Minibinder designs against the Mb0601 gntR-type domain

The target was the HTH gntR-type domain of Mb0601, an uncharacterized HTH-type transcriptional regulator from Mycobacterium bovis.

Target sequence: RSVPEEVFEQIATDVLTGEMPPGEALPSERRLAELLGVSRPAVREALKRLSAAGLVEVRQGDVTTVRDF

Starting binder sequence: MREVSISGRNKSLSLVLEGDVLTITLEEDGETEVLRIEYPIPEHLIRFLISNMSFVAEKIREGENAEESLEGLRLFLPVFARYAEKKYLRRLAQ

Structure prediction before any mutation:
């Protein structure tokens, strides 16, 4: 499993468990990379895939939020 | 019975819920993968999955590329399945 896929899985799990509730802003790419111990490009790729799967969305000002269900 | 489907160039994903049986079928380049969950899944998780698929379906109807979204959903389904199973098994242990 690639590092971006590991990041995808962690964030998707947090969304499913309610650790990141609908509408909540995720930390920035830089902060996520620090928190997860991974590179920023890996975080960027994971966020792209999460957005494509409808789990998060980029809002005004480049803030990524959990999509409101 | 609840169902949702999404189709791209060489991939498709469908969800059918009949009673407590959730069947998810992924087709890619003539090959088929089926995920079948036969134990009850909490309604909020079902709504969550259907909402994601419906959102993706609408984006594709608006002209967005289906392939990246279908791959994202493919990555999500094992996460969803493990969580649903964990919830079920935890309830059995209580």
């Amino acid at each position: 499993r690639s590092v971006p896929e590991e990041v995808f899985e962690q964030i998707a799990t947090d969304v499913l468990t309610g650790e990141m509730p609908p509408g909540e802003a995720l930390p920035s790419e830089r902060r996520l990379a620090e928190l997860l111990g991974v590179s920023r490009p890996a975080v960027r790729e994971a966020l792209k895939r999460l957005s494509a799967a409808g789990l998060v969305e980029v809002r005004q000002g480049d803030v990524t939020t959990v999509r409101d269900f | 019975m609840r169902e949702v489907s999404i189709s791209g160039r060489n991939k498709s994903l469908s969800l059918v819920l009949e009673g407590d049986v959730l069947t998810i079928t992924l087709e890619e380049d003539g090959e088929t993968e089926v995920l079948r969950i036969e134990y009850p899944i909490p309604e909020h998780l079902i709504r969550f999955l259907i909402s994601n698929m419906s959102f993706v379906a609408e984006k594709i109807r608006e002209g967005e590329n289906a392939e990246e979204s279908l791959e994202g959903l493919r990555l999500f389904l094992p996460v969803f399945a493990r969580y649903a199973e964990k919830k079920y098994l935890r309830r059995l242990a209580q």

Every structure and outcome described here was predicted by computation, and none was measured in an experiment.

Design 1. For the binder's Phe55→His variant, binding to the target was predicted to be slightly better than for the starting design. Phe55, in the binder's first helix, had rested against target Gly54 and Arg67, and histidine kept only the Arg67 contact. A smaller, more polar ring may have suited these loop residues, although the contacts alone did not explain the gain. This design became the current lead.

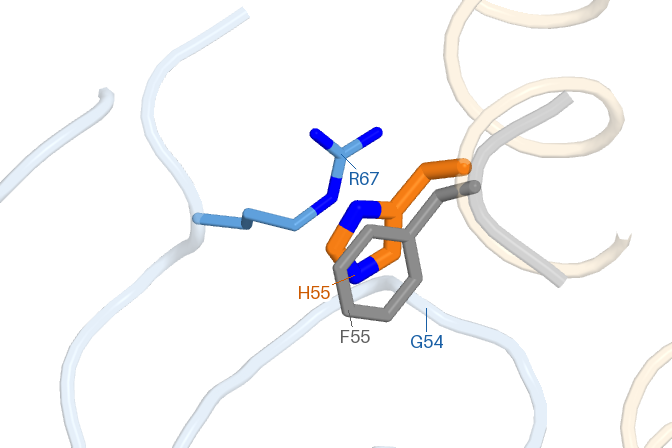
Phe55→His beside target Gly54 and Arg67, with the old side chain in gray, the new one in orange and target residues in blue. These views use one predicted model apiece and draw its polar contacts as dashes; the discussion ignores those that don't recur across predictions.

Design 2. Asn52→Ser/Tyr83→Gln/Lys87→Glu was expected to improve binding over the current lead. In the first helix, Asn52 had hydrogen-bonded to the backbone of target Ala53 and touched Gly54 and Phe69; serine bonded to the Gly54 backbone instead. In the second helix, Gln83 kept tyrosine's contact with target Leu16 but lost Thr17, while position 87 had no lasting contact either way. Binder Leu45 and Ser51 gained packing against target Leu16 and Phe69, respectively. The smaller side chains may have let the helices settle closer, but no single mutation could take the credit. All three were carried forward.

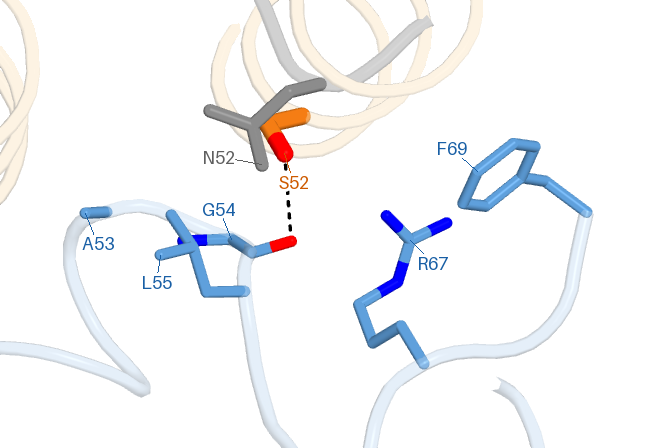
Asn52→Ser with target Ala53, Gly54, Leu55, Arg67 and Phe69.

Design 3. Think of Ser52→Val as a neutral mutation for predicted binding. Valine, which has no hydroxyl, gave up the hydrogen bond to the backbone of target Gly54 and only grazed Ala53, Leu55 and Arg67. Binder His55 meanwhile gained a contact with target Ala53. Serine's bond therefore seemed either dispensable or easily compensated. The current lead kept Ser52.

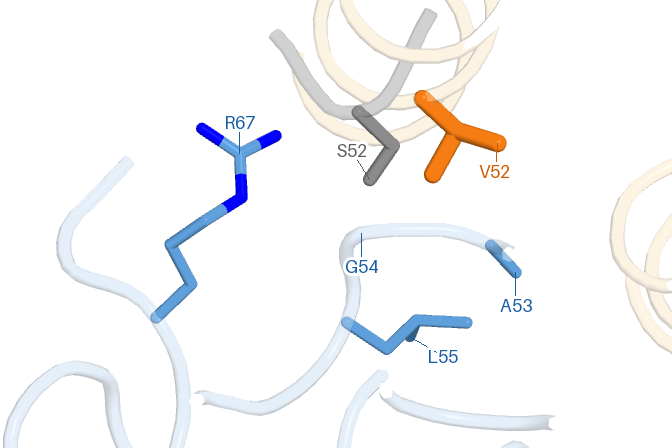
Ser52→Val near target Ala53, Gly54, Leu55 and Arg67.

Design 4. For the Ser52→Lys/His55→Ser/Phe76→Ile variant, modelled binding was far worse, and the mutations were dropped. Lys52 still bonded to the backbone of target Gly54, but Ser55 lost histidine's contact with target Arg67. In the second helix, Phe76 had lain against target Phe8, Ala12, Leu16 and Leu55; isoleucine lost Ala12 and Leu16 and picked up Ala53. Binder Leu45, Phe48 and Ser51 also lost some packing. Removing a broad ring from a hydrophobic patch was a plausible cause, though this design could not separate the three mutations.

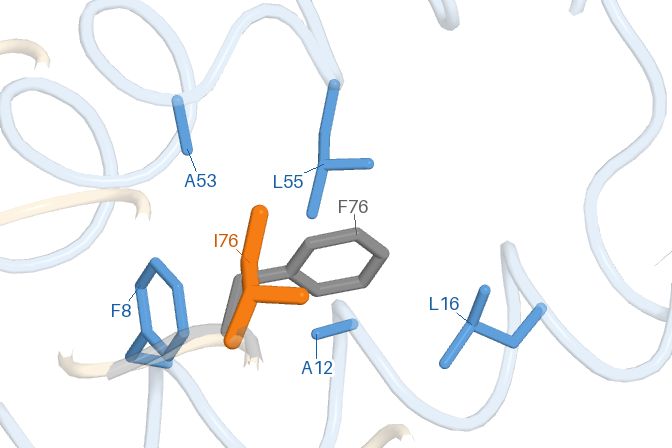
Phe76→Ile among target Phe8, Ala12, Leu16, Ala53 and Leu55.

Design 5. Gln83→Glu was expected to leave binding about as it was. Glutamate preserved the contact with target Leu16 and added Thr13, while binder Glu68, Phe80 and Arg82 gained packing elsewhere. The two side chains have nearly the same shape, and the added charge appeared to be tolerated. Extra contacts brought no clear benefit, so Gln83 stayed.

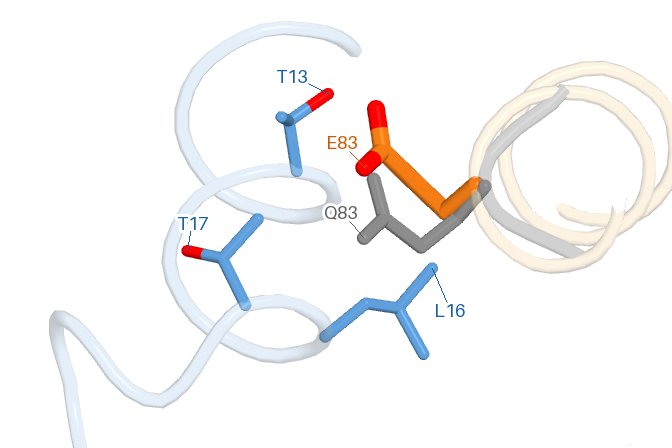
Gln83→Glu beside target Thr13, Leu16 and Thr17.

Design 6. Val56→Phe amounted to a neutral mutation for computed binding. Valine, in the first helix, had touched target Ala53, whereas phenylalanine found no stable partner. New hydrogen bonds formed nearby, from binder Ser51 to the backbone of target Gly54 and from binder His55 to target Arg67, and these may have offset the loss. The current lead was unchanged.

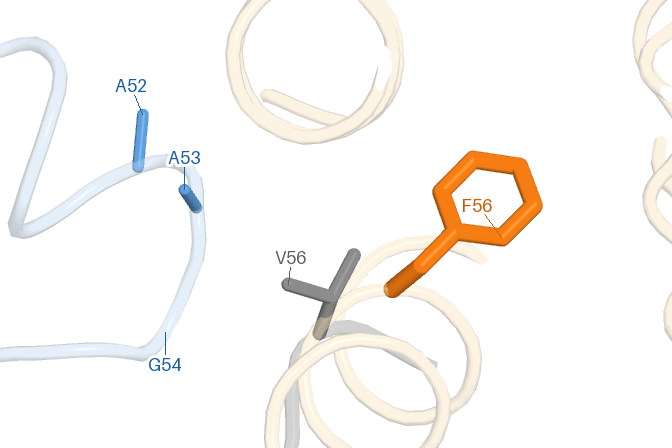
Val56→Phe near target Ala52, Ala53 and Gly54.

Design 7. For the Val79→Asn variant, the interface with the target was predicted to be far weaker. Val79, in the second helix, had nestled against target Glu9, Ala12 and Thr13. Asparagine replaced that packing with hydrogen bonds to Thr13 and the Glu9 backbone. An amide must shed water to enter an interface, so the new bonds probably repaid neither that cost nor the lost nonpolar contact. Valine was retained.

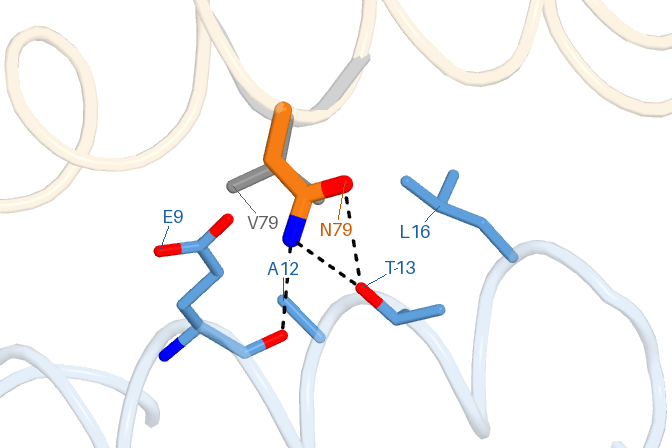
Val79→Asn with target Glu9, Ala12, Thr13 and Leu16.

Design 8. Leu75→Trp was expected to weaken binding, though with some doubt. Leucine, in the second helix, had contacted target Glu5 and Phe8. Tryptophan kept both and also reached Pro4 and Arg49, so the contacts offered no clear reason for a decline. Touching more of the target did not make a better design, and the mutation was not kept.

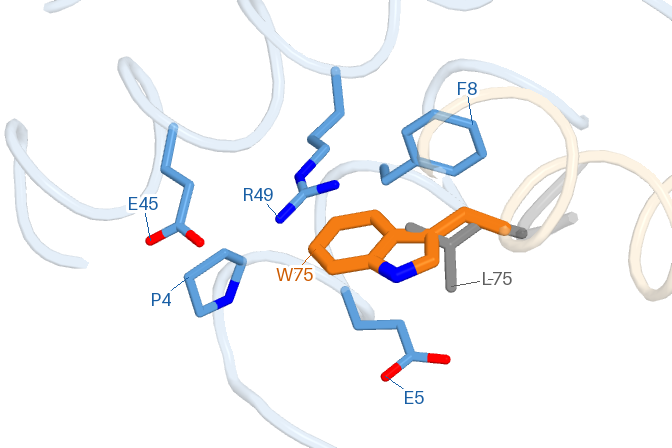
Leu75→Trp among target Pro4, Glu5, Phe8, Glu45 and Arg49.

Design 9. Think of Val79→Gln as making little difference to predicted binding. Glutamine still packed against target Glu9 and Ala12, though not Thr13. Binder Arg82 lost its salt bridge to target Glu9, while binder Arg47 gained a hydrogen bond to the backbone of target Phe69. Set beside asparagine, this suggested that position 79 could accept a polar group if packing survived, perhaps through glutamine's extra methylene. The current lead kept valine.

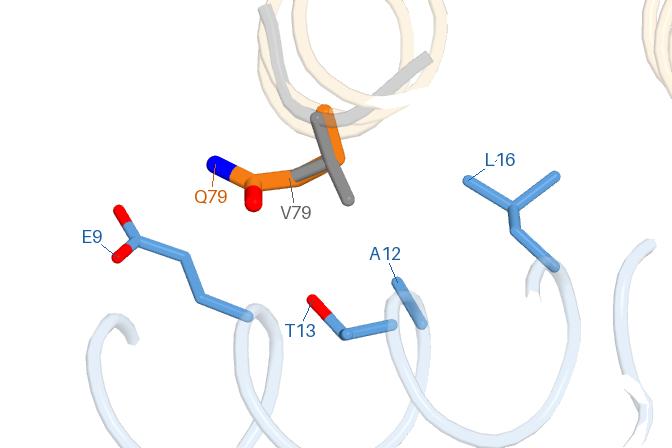
Val79→Gln with target Glu9, Ala12, Thr13 and Leu16.

Design 10. The Leu45→Tyr variant was predicted to bind about as well as the current lead, which it did not replace. Both side chains reached target Leu16 from the first helix. Binder Phe80 gained a contact with that leucine as binder Phe48 lost one, and Gln83 picked up target Thr13 and Thr17. The larger ring seemed mainly to redistribute the packing.

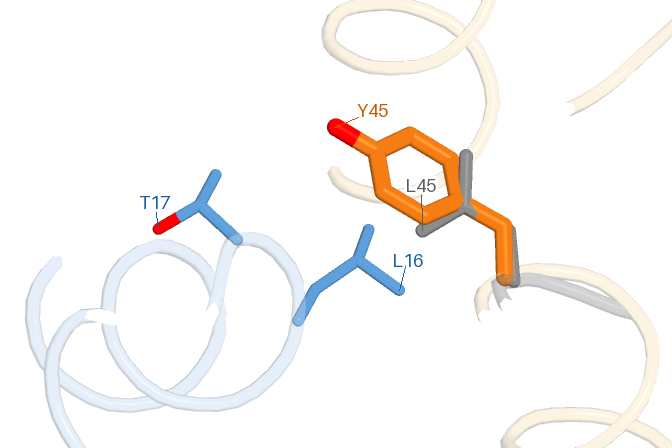
Leu45→Tyr beside target Leu16 and Thr17.

Design 11. Phe48→Tyr was expected to improve binding slightly. This first-helix ring had sat against target Val15, Leu16, Leu55 and Phe69. Tyrosine exchanged the Leu55 contact for Pro22 and added a hydrogen bond to the Val15 backbone. Gaining a polar contact while preserving most of the hydrophobic packing may have given it the small advantage. Tyr48 was carried forward into the current lead.

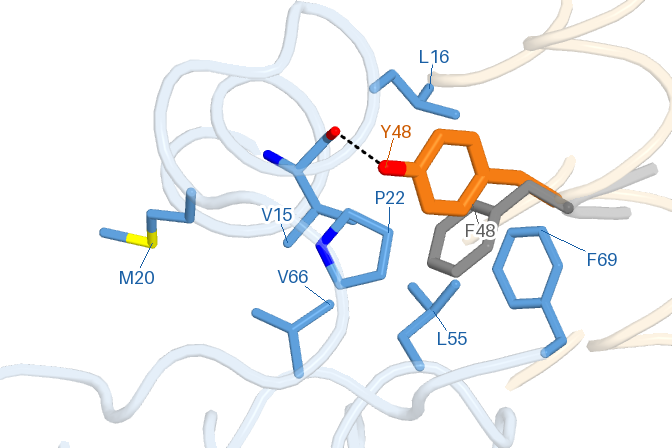
Phe48→Tyr among target residues including Val15, Leu16, Pro22, Leu55 and Phe69.

Design 12. Tyr48→Phe/Ser52→Val/Leu75→Glu was a downgrade to modelled binding and was set aside. The first two mutations removed hydrogen bonds to the target backbone, at Val15 and at Ala53, which was Ser52's partner in the current lead. Glu75 kept leucine's contact with target Phe8 and formed a salt bridge with Arg49, but it also brought a negative charge close to target Glu5. Repulsion may have added to the cost of undoing Tyr48, although Glu75 was never tested alone.

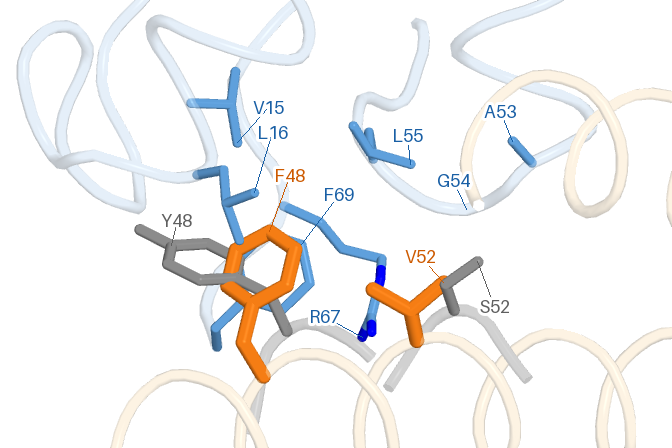
Tyr48→Phe/Ser52→Val with target residues including Val15, Leu16, Ala53 and Phe69.

Design 13. For the Ser69→Ala variant, computed binding was essentially no different. Ser69, in the binder's second helix, had hydrogen-bonded to the backbone of target Ala52, which alanine merely brushed. The bond apparently contributed little, as can happen when water serves equally well as a partner. Serine remained in the current lead.

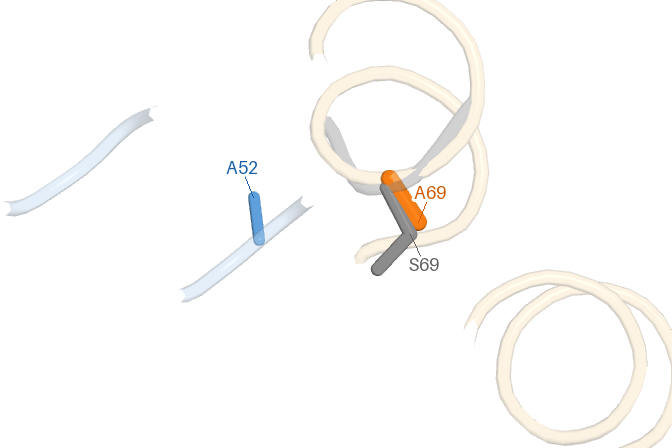
Ser69→Ala beside target Ala52.

Design 14. Arg47→Tyr/Ser51→Pro/Phe76→Arg was expected to weaken binding greatly. In the current lead, binder Arg47 and Ser51 had leaned on target Phe69 from the first helix, and that serine had bonded to target Arg67 through both backbone and side chain. Binder Phe76 had covered target Phe8, Leu16 and Leu55. The variant could not be placed reliably on the target, so its contacts were unknown. Proline can disrupt a helix and arginine is costly to bury among hydrophobic residues, but neither could be singled out. None of the three was kept.

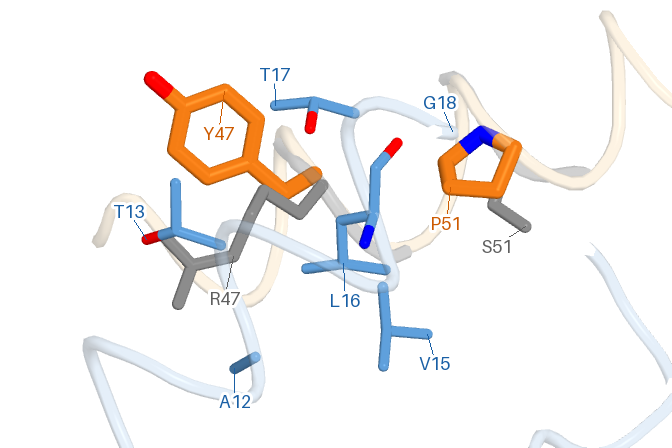
Ser51→Pro/Arg47→Tyr, with the old binder laid onto the new pose, near target Ala12, Thr13, Val15, Leu16, Thr17 and Gly18.

Design 15. Think of Tyr48→Met as neutral for predicted binding. Methionine held on to target Leu16 and Phe69 but lost Pro22 and Val15, including the backbone hydrogen bond. Binder Ser52 and His55 also switched partners, to target Gly54 and Arg67, respectively. Neither the ring nor its hydroxyl seemed essential, then, when a flexible hydrophobic side chain took their place. The current lead kept tyrosine.

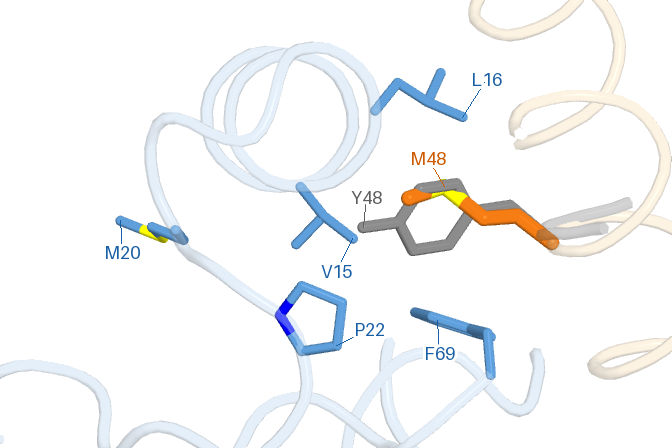
Tyr48→Met among target Val15, Leu16, Met20, Pro22 and Phe69.

Design 16. For the Val56→Tyr variant, binding to the target was predicted to be worse. Valine had only skimmed target Ala52 and Ala53 in the current lead, and tyrosine made no persistent contact, so the contacts explained little. Bulk alone was an unconvincing cause, because phenylalanine had been tolerated in an earlier lead. The hydroxyl or the changed background may have mattered. Val56 stayed.

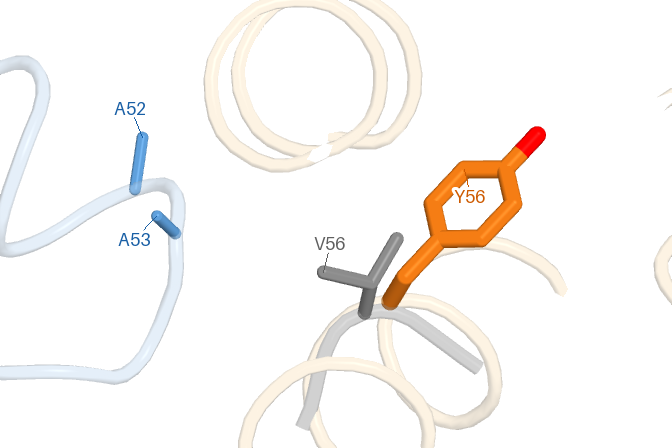
Val56→Tyr near target Ala52 and Ala53.

Design 17. Phe76→Val was expected to weaken binding. Valine still touched target Phe8 and Leu55 but no longer reached Leu16. Contacts also shifted along the binder's first helix, where Tyr48 lost its hold on target Val15 and Arg47 left target Phe69. As the only mutation made alone at position 76, this was the clearest sign that the large ring helped span the hydrophobic patch. Phenylalanine was retained.

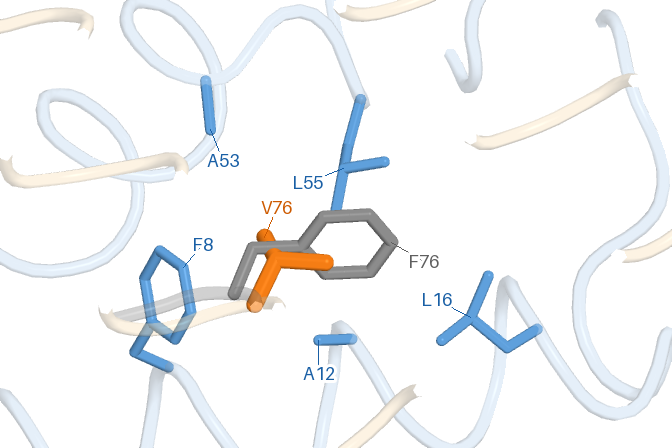
Phe76→Val among target Phe8, Ala12, Leu16, Ala53 and Leu55.

Design 18. Leu75→Trp, this time alongside Tyr48, amounted to a neutral mutation for predicted binding. Tryptophan kept leucine's contacts with target Glu5, Phe8 and Arg49 and added Pro4. Binder Val79 traded target Thr13 for Phe8, and binder His55 lost its bond to the backbone of target Ser51. In neither background did the larger side chain offer an advantage, and the current lead stood.

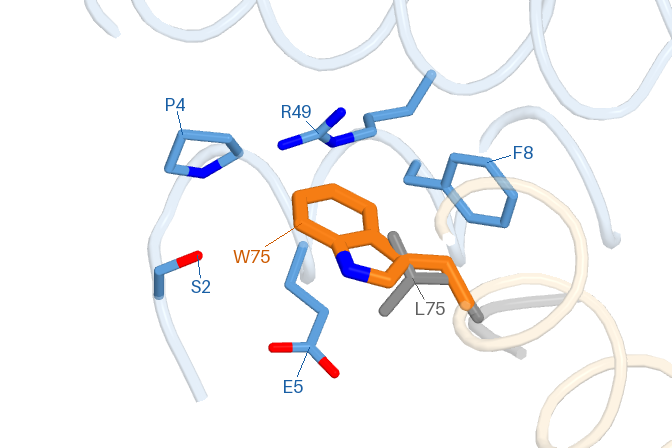
Leu75→Trp with target Ser2, Pro4, Glu5, Phe8 and Arg49.

The best design overall was design 11, which carried Phe48→Tyr/Asn52→Ser/Phe55→His/Tyr83→Gln/Lys87→Glu. It was predicted to bind far better than the starting design, and its interface was modelled with confidence.

Final binder sequence: MREVSISGRNKSLSLVLEGDVLTITLEEDGETEVLRIEYPIPEHLIRYLISSMSHVAEKIREGENAEESLEGLRLFLPVFARQAEKEYLRRLAQ

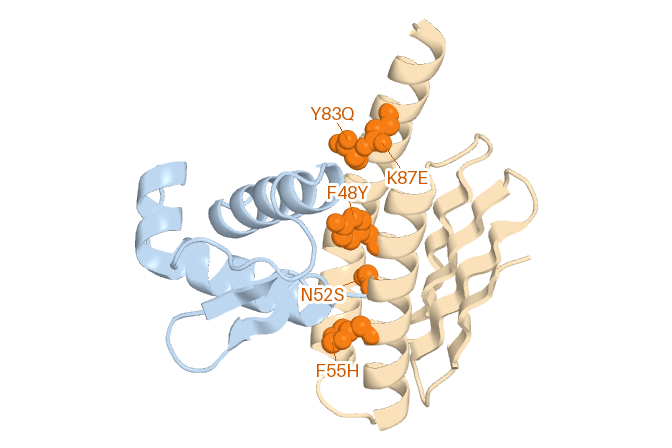
The whole final complex, with the target in pale blue, the binder in pale orange and the side chains that differ from the start as orange spheres.

The predictions favored a binder that covered the target's hydrophobic surface around Phe8, Ala12, Val15, Leu16, Leu55 and Phe69. On the binder, position 76 did best with phenylalanine, large enough to reach target Leu16. Position 79 needed to preserve packing, as valine and glutamine did. Position 48 suited a sizeable, mostly hydrophobic side chain, with tyrosine slightly ahead of phenylalanine and methionine about level with tyrosine. Leucine was sufficient at 45 and 75, as was valine at 56.

Around that core, the predictions favored histidine at 55 and, as a group, Ser52, Gln83 and Glu87. The best design also kept binder Ser51 bonded to target Arg67, and salt bridges from binder Glu68 and Arg82 to target Lys48 and Glu9, though none of these binder residues was mutated alone. The predictions argued against valine at 76, asparagine at 79 and tyrosine at 56. Combined mutations also cast suspicion on isoleucine or arginine at 76, proline at 51 and glutamate at 75. Extra hydrogen bonds or a wider footprint were not, by themselves, reliable routes to better predicted binding.